User: The target is a Pseudomonas transmembrane protein, possibly just one domain: MLSFVEGSGCTFIRNGSEYPAGEARAHLQKKLDYLERKDLVASSEDFIERAATRSSLSGKSYQVRCAGRTRDSAGWLNQELRRLRQAP

The starting minibinder, 91 residues long, is: SGEDERRLAEMREHLRQIREVLRALHDGKITIEQAEAALKAIFARFDSVADRVTPESAAQVQVLHRQLNAAEDAFIVLTGEVEARNRARNQ

Predicted starting complex, target first:
């Protein structure tokens, strides 16, 4: 999932501030490293729910803007996960 | 507006308080759990004020949000450092 984020070319929105894909990937890598140290992530679904959905401190949802369309990062990542699992 | 100036000053004070919590955690004066609880409370107050700032001051709010996000990142990294330091000291 982190490679998908980095390669997306989308803009990421975190607490109202915009970040390019590379900075978004770097942030999510820090959260993944933390979760792995705590043994709190076992699947891509866990990663999306625990790291990529919202700030744990603020509770605000992360969002992504691709081609001028803004949506929740969780929905966007879950869509890619479904695509990968349904690919022939 | 003068109300927005007051709100922005309040947000900056919340950022100062966040940095104090991170310093206390770094220095071993509080636990990770204590730091997390304090940070959650301060983040909530910061966001409550930020939501009341008018669009006229949106650029200034974004600067402060970037600082808030940087502090969250610093907390995440610091927890890893504190945990590693505790293991090394106890090993």
């Amino acid at each position: 999932m982190l490679s998908f984020v980095e390669g997306s070319g989308c803009t990421f929105i975190r607490n109202g501030s915009e970040y390019p894909a590379g900075e978004a990937r770097a942030h999510l890598q820090k959260k993944l490293d933390y979760l792995e140290r705590k043994d709190l992530v076992a699947s891509s679904e866990d990663f999306i729910e625990r790291a990529a959905t919202r700030s744990s401190l603020s509770g605000k949802s992360y969002q992504v803007r691709c081609a001028g369309r803004t949506r929740d990062s969780a929905g966007w990542l879950n869509q890619e996960l479904r695509r990968l699992r349904q690919a022939p | 507006s003068g109300e927005d100036e007051r709100r922005l000053a309040e947000m900056r004070e919340h950022l100062r308080q966040i940095r104090e919590v991170l310093r206390a955690l770094h220095d071993g004066k509080i636990t990770i759990e204590q730091a997390e609880a304090a940070l959650k409370a301060i983040f909530a107050r910061f966001d409550s004020v930020a939501d009341r700032v008018t669009p006229e001051s949106a650029a200034q709010v974004q600067v402060l949000h970037r600082q808030l996000n940087a502090a969250e990142d610093a907390f995440i990294v610091l927890t890893g450092e504190v945990e590693a330091r505790n293991r090394a000291r106890n090993q």

Where do they meet?

Expert: Binder helix 2 lies against the target loop carrying Leu57, Ser58 and Lys60. Binder helix 3 also touches that loop, along with the target's Arg14 to Tyr19 stretch and a helical face including His27, Lys30 and Lys38. All structures and outcomes here are computed, not measured.

User: In the first round, is it gain, loss or no change from swapping binder His65 to Leu?

Expert: A predicted gain. On helix 3, histidine hydrogen-bonds to the backbone of target Asn15, whereas leucine rests against Gly16. Binder Gln62 also rearranges its hydrogen bonds at target Gly16 and Ser17, so the benefit may be partly indirect. This variant becomes the incumbent, the design to beat.

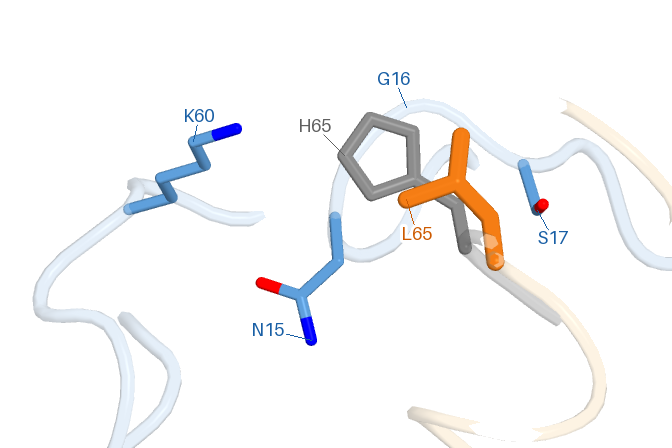
His65 to Leu near target Asn15, Gly16 and Ser17, with the old side chain gray, the new one orange and target residues blue. In every panel, a dashed line is a polar contact in that particular model; the text goes by what most predictions agree on, which may be fewer bonds.

User: What's the likely effect of Asp47 to Leu?

Expert: A large predicted gain in binding. This helix 2 position gives up its salt bridge to target Lys60, but leucine still touches that residue and adds Asn15. A nonpolar side chain may be cheaper to bury here than a charge. Leu47 joins the incumbent.

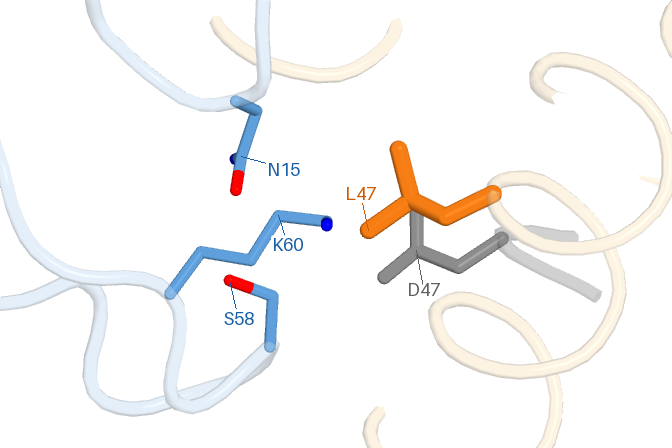
Asp47 to Leu, with target Asn15, Ser58 and Lys60.

User: Would the Asp73 to Trp variant be preferred over the incumbent?

Expert: No, the incumbent is predicted to bind better. From helix 3, aspartate forms salt bridges with target Arg14 and Lys30 and a hydrogen bond with His27. Tryptophan instead lies against target His27, Lys31 and Tyr34, apparently a poor trade in this basic patch.

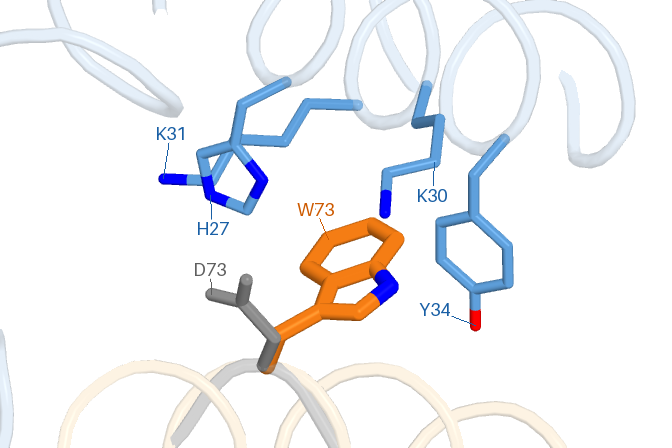
Asp73 to Trp, with the old binder overlaid on the new pose beside target His27, Lys30, Lys31 and Tyr34.

User: Does Lys40 to Leu push affinity up or down?

Expert: Neither direction, the predictions suggest. Both side chains reach from helix 2 to target Leu57, so the charge seems dispensable. Lys40 stays.

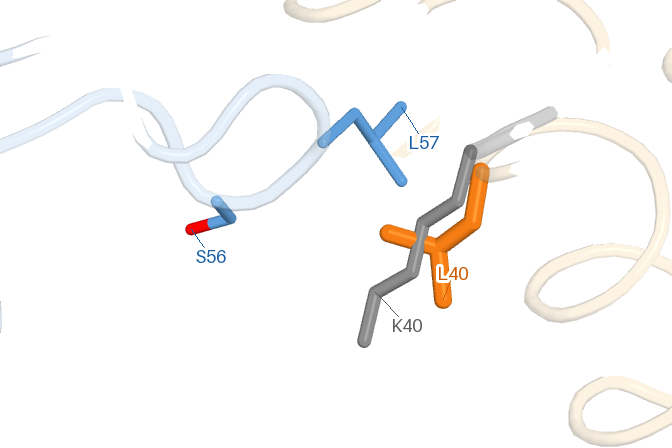
Lys40 to Leu, with target Ser56 and Leu57.

User: Gain, loss or no change from Glu72 to Ser?

Expert: A large predicted loss. This helix 3 glutamate links two parts of the target, pairing with Arg14 while hydrogen-bonding to Ser55 and leaning on Leu57. Serine, short and neutral, only grazes Arg14 and Leu57.

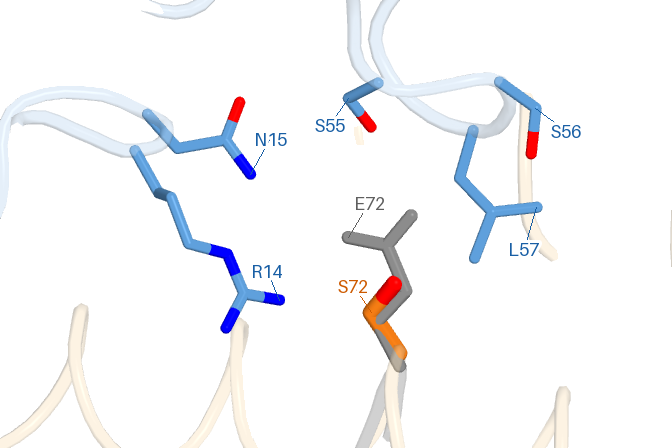
Glu72 to Ser, with target Arg14, Ser55 and Leu57.

User: What's the likely effect of Glu72 to Tyr?

Expert: A large loss in predicted binding. No reliable bound arrangement emerges, so the new contacts are unknown. Tyrosine lacks the charge that pairs with target Arg14, and its ring may fit poorly.

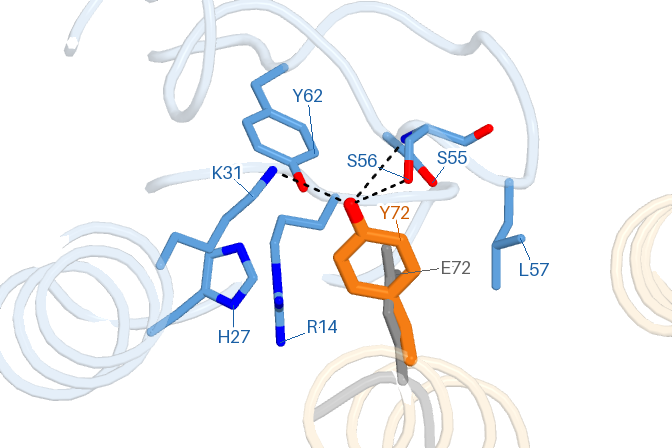
Glu72 to Tyr, with target Arg14, His27, Ser55 and Leu57.

User: Would Lys40 to Gly engage the target better than the incumbent?

Expert: No, the incumbent is expected to bind better. Glycine loses most of the contact with target Leu57 that lysine and leucine both supply, and its flexibility may also loosen helix 2.

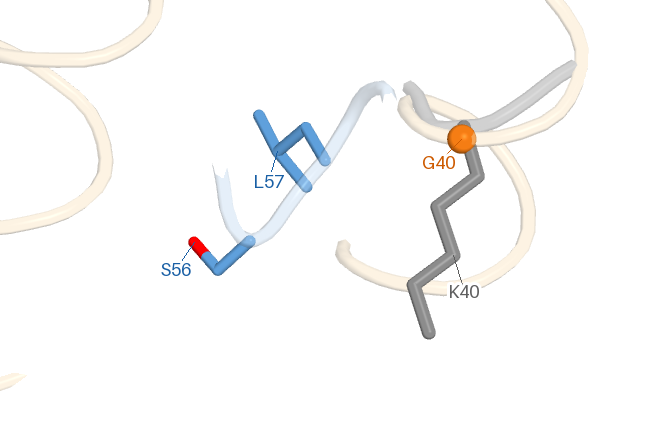
Lys40 to Gly, with target Ser56 and Leu57.

User: Does affinity go up or down with Arg52 to Gln?

Expert: Neither, as modelled. This helix 2 position makes no lasting contact with the target before or after the swap, which probably explains the indifference. Arg52 stays.

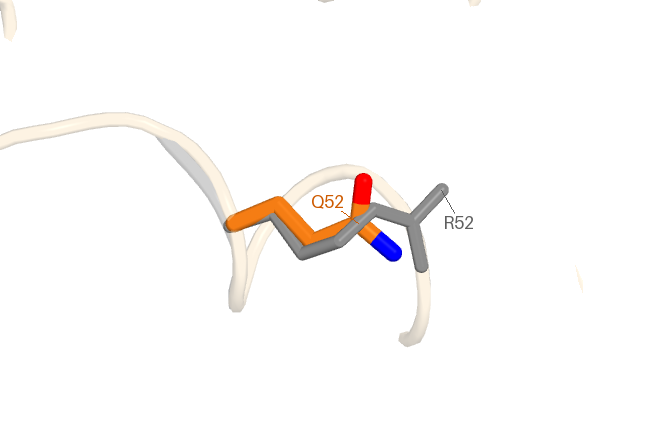
Arg52 to Gln, with no target residue near enough to draw.

User: Gain, loss or no change from Glu72 to Leu?

Expert: A large computed loss, with no dependable placement on the target. Leucine cannot reproduce the salt bridge to target Arg14 or the hydrogen bond to Ser55. Small, aromatic and aliphatic replacements all fare badly, suggesting that glutamate's charge and reach matter.

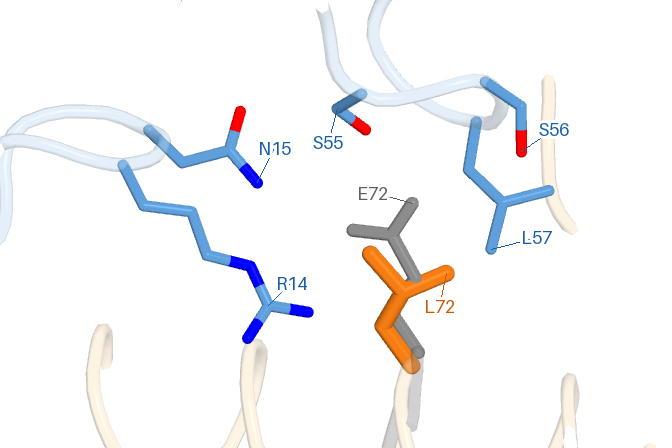
Glu72 to Leu, overlaid on the earlier design's pose beside target Arg14, Ser55 and Leu57.

User: What's the likely effect of Leu65 to Tyr?

Expert: A loss in predicted binding. In the incumbent, leucine only brushes the target around Asn15 and Gly16. Tyrosine presses against both, while binder Leu47 loses its contact with target Asn15. The larger ring may disturb that neighboring fit.

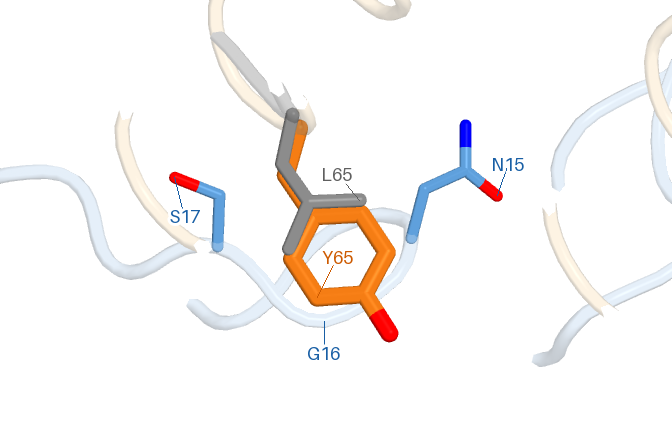
Leu65 to Tyr, with target Asn15, Gly16 and Ser17.

User: Would the Phe75 to Trp variant be preferred over the incumbent?

Expert: Yes, it is predicted to bind better. Either ring on helix 3 meets target Leu57, but the broader tryptophan may cover it better. Hydrogen bonds also appear from binder Asn69, Glu72 and Glu83 to target Arg14, the Leu57 backbone and Tyr34, respectively, though their share in the gain is unclear. Trp75 is carried forward.

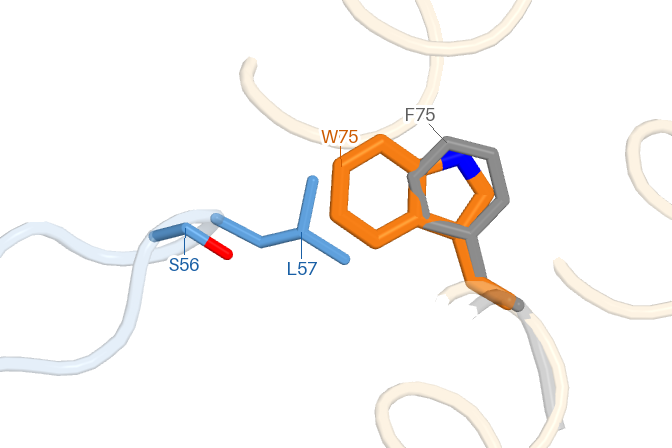
Phe75 to Trp, with target Ser56 and Leu57.

User: Does Phe43 to Trp push affinity up or down?

Expert: Down, by prediction. On helix 2, tryptophan keeps phenylalanine's contact with target Leu57 and adds Ser58. However, binder Glu72 loses its hydrogen bonds to the backbone of target Ser56 and Leu57, and binder Asn69 loses one to target Arg14. The extra bulk may shift the interface.

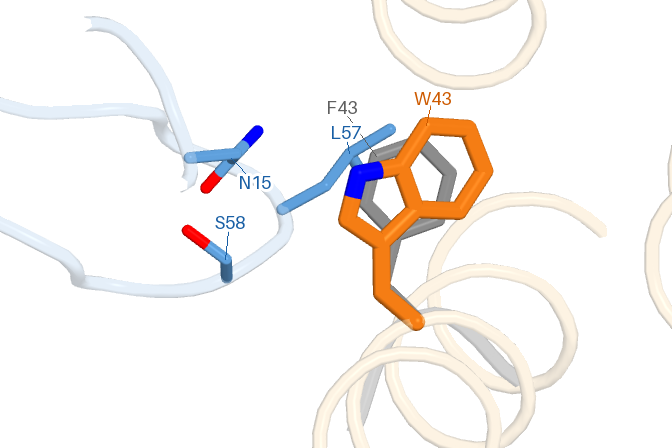
Phe43 to Trp, with target Asn15, Leu57 and Ser58.

User: Gain, loss or no change from Leu39 to Trp?

Expert: A large predicted loss. Leucine on helix 2 nestles against target Leu57, while the variant has no trustworthy bound structure. Crowding is plausible, but there are no contacts to confirm it.

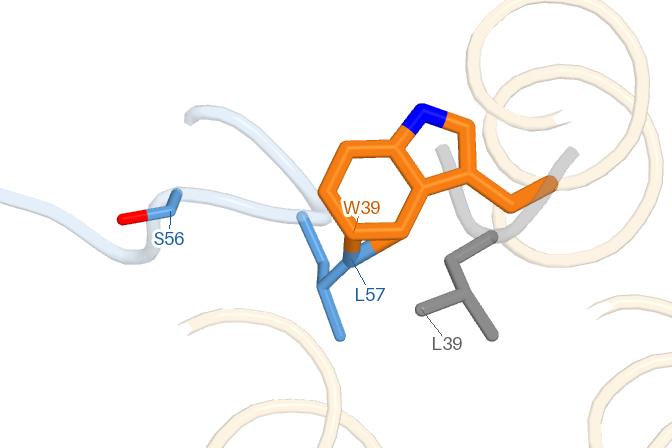
Leu39 to Trp, with target Ser56 and Leu57.

User: What's the likely effect of Phe43 to Asp?

Expert: A large loss in modelled binding. Aspartate still touches target Leu57 and adds Ser58, but replacing a ring with a charge beside leucine probably costs hydrophobic burial. Binder Glu72 also loses its hydrogen bond to the target's Leu57 backbone.

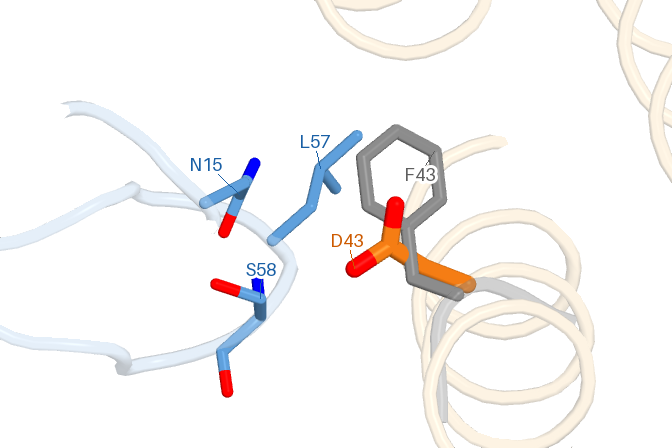
Phe43 to Asp, with target Asn15, Leu57 and Ser58.

User: Would Arg66 to Ser be preferred for engaging the target?

Expert: No, the incumbent has the better predicted binding. From helix 3, arginine hydrogen-bonds to the backbone of target Glu18, lies along Tyr19 and forms a salt bridge with Glu23. Serine seems too short for any of these and merely skims target Ser17.

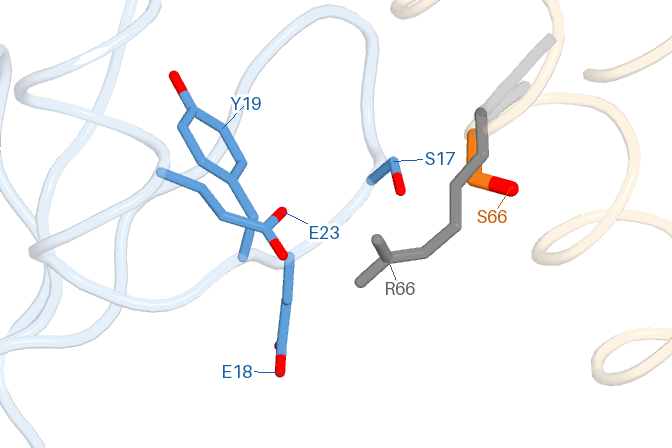
Arg66 to Ser, with target Ser17, Glu18, Tyr19 and Glu23.

User: Does Lys40 to Arg move affinity up or down?

Expert: Neither direction, as computed. Arginine keeps the contact with target Leu57 and adds a hydrogen bond to the Ser56 backbone, with no evident benefit. The incumbent keeps lysine.

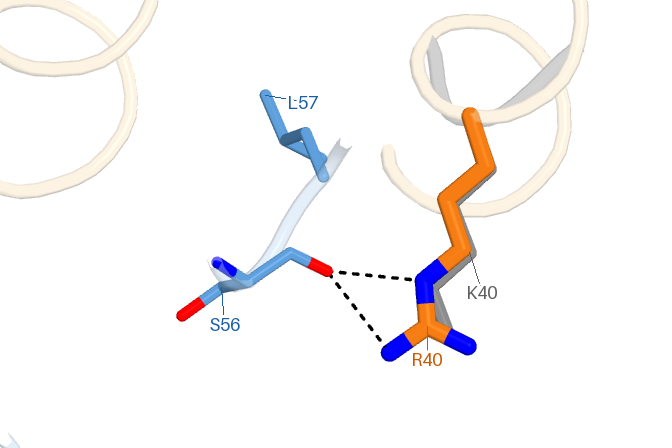
Lys40 to Arg, with target Ser56 and Leu57.

User: Gain, loss or no change from Glu83 to Asp?

Expert: No real change is predicted. On helix 3, glutamate hydrogen-bonds to target Tyr34 and forms a salt bridge with Lys38. The shorter aspartate retains only the salt bridge, which appears to suffice. Glu83 stays.

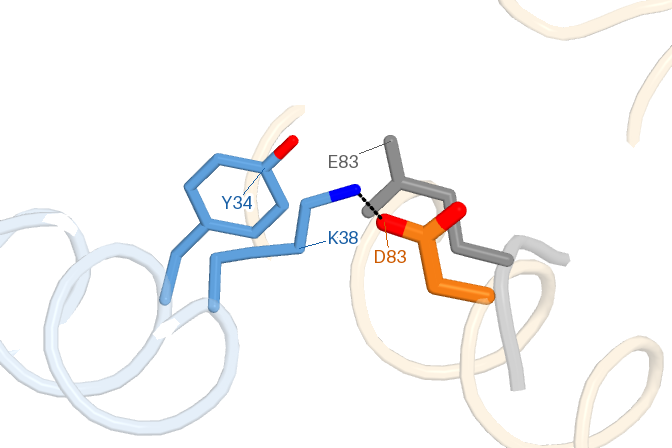
Glu83 to Asp, with target Tyr34 and Lys38.

User: What's the likely effect of Thr79 to Ser?

Expert: Little or no change in predicted binding. Threonine on helix 3 sits against target Tyr34, and serine, a methyl group smaller, hardly reaches it. That contact seems to add little. The swap is not kept.

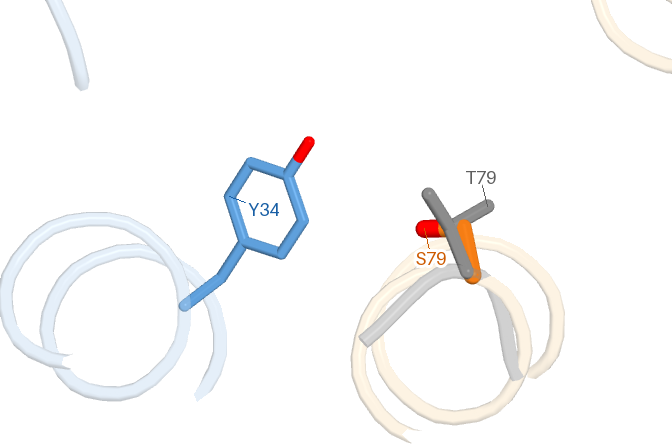
Thr79 to Ser, with target Tyr34.

User: Would the Glu83 to Gln variant be preferred over the incumbent?

Expert: No, the incumbent is predicted to bind far better. Glutamine still touches target Lys38 but loses the salt bridge and the Tyr34 contacts, and binder Leu47, Asn69 and Glu72 shed some contacts too. Since aspartate is tolerated without Tyr34, the missing negative charge is the likeliest cause.

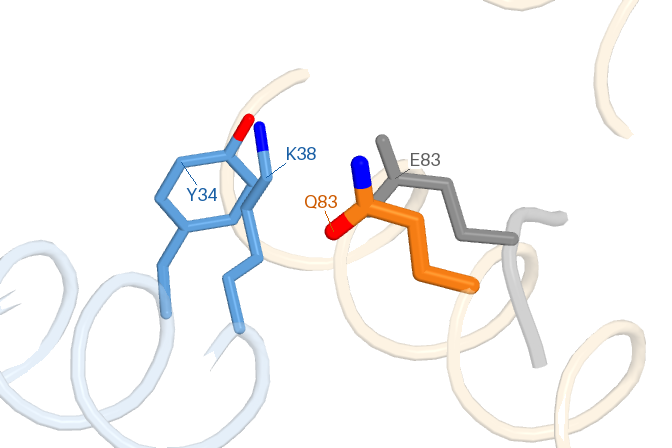
Glu83 to Gln, with target Tyr34 and Lys38.

User: Which design leads after these rounds?

Expert: The one combining His65 to Leu, Asp47 to Leu and Phe75 to Trp. It is predicted to bind far better than the start, with a confidently modelled interface. Its sequence is: SGEDERRLAEMREHLRQIREVLRALHDGKITIEQAEAALKAIFARFLSVADRVTPESAAQVQVLLRQLNAAEDAWIVLTGEVEARNRARNQ

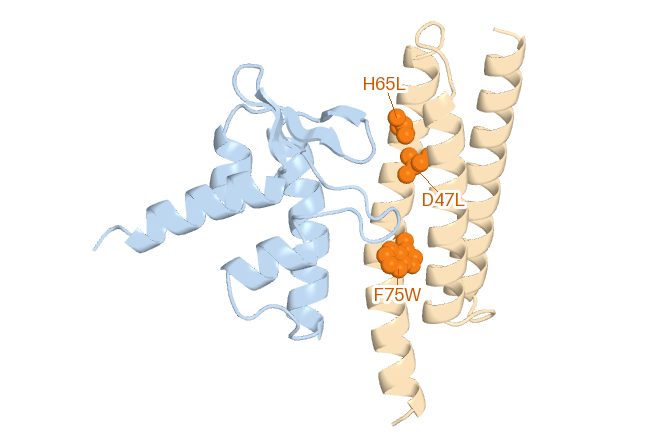
The final complex, with the target pale blue, the binder pale orange and the side chains that differ from the start as orange spheres.

User: What does this target want from a binder?

Expert: The predictions favor a fitted hydrophobic cradle around target Leu57, built from binder Leu39, Phe43 and Trp75, with lysine, arginine or leucine at position 40. Near target Asn15 and Gly16, they favor leucine at binder positions 47 and 65.

They also favor matched charges: binder Glu72 and Asp73 facing target Arg14, either acid at binder position 83 facing target Lys38, and binder Arg66 reaching target Glu23. Binder Gln62 and Asn69 supply hydrogen bonds and Ile76 adds nonpolar contact, though no swap tests them.

The predictions disfavor removing those matched charges, putting tryptophan at binder position 39 or 43, or using aspartate at 43, glycine at 40 or tyrosine at 65.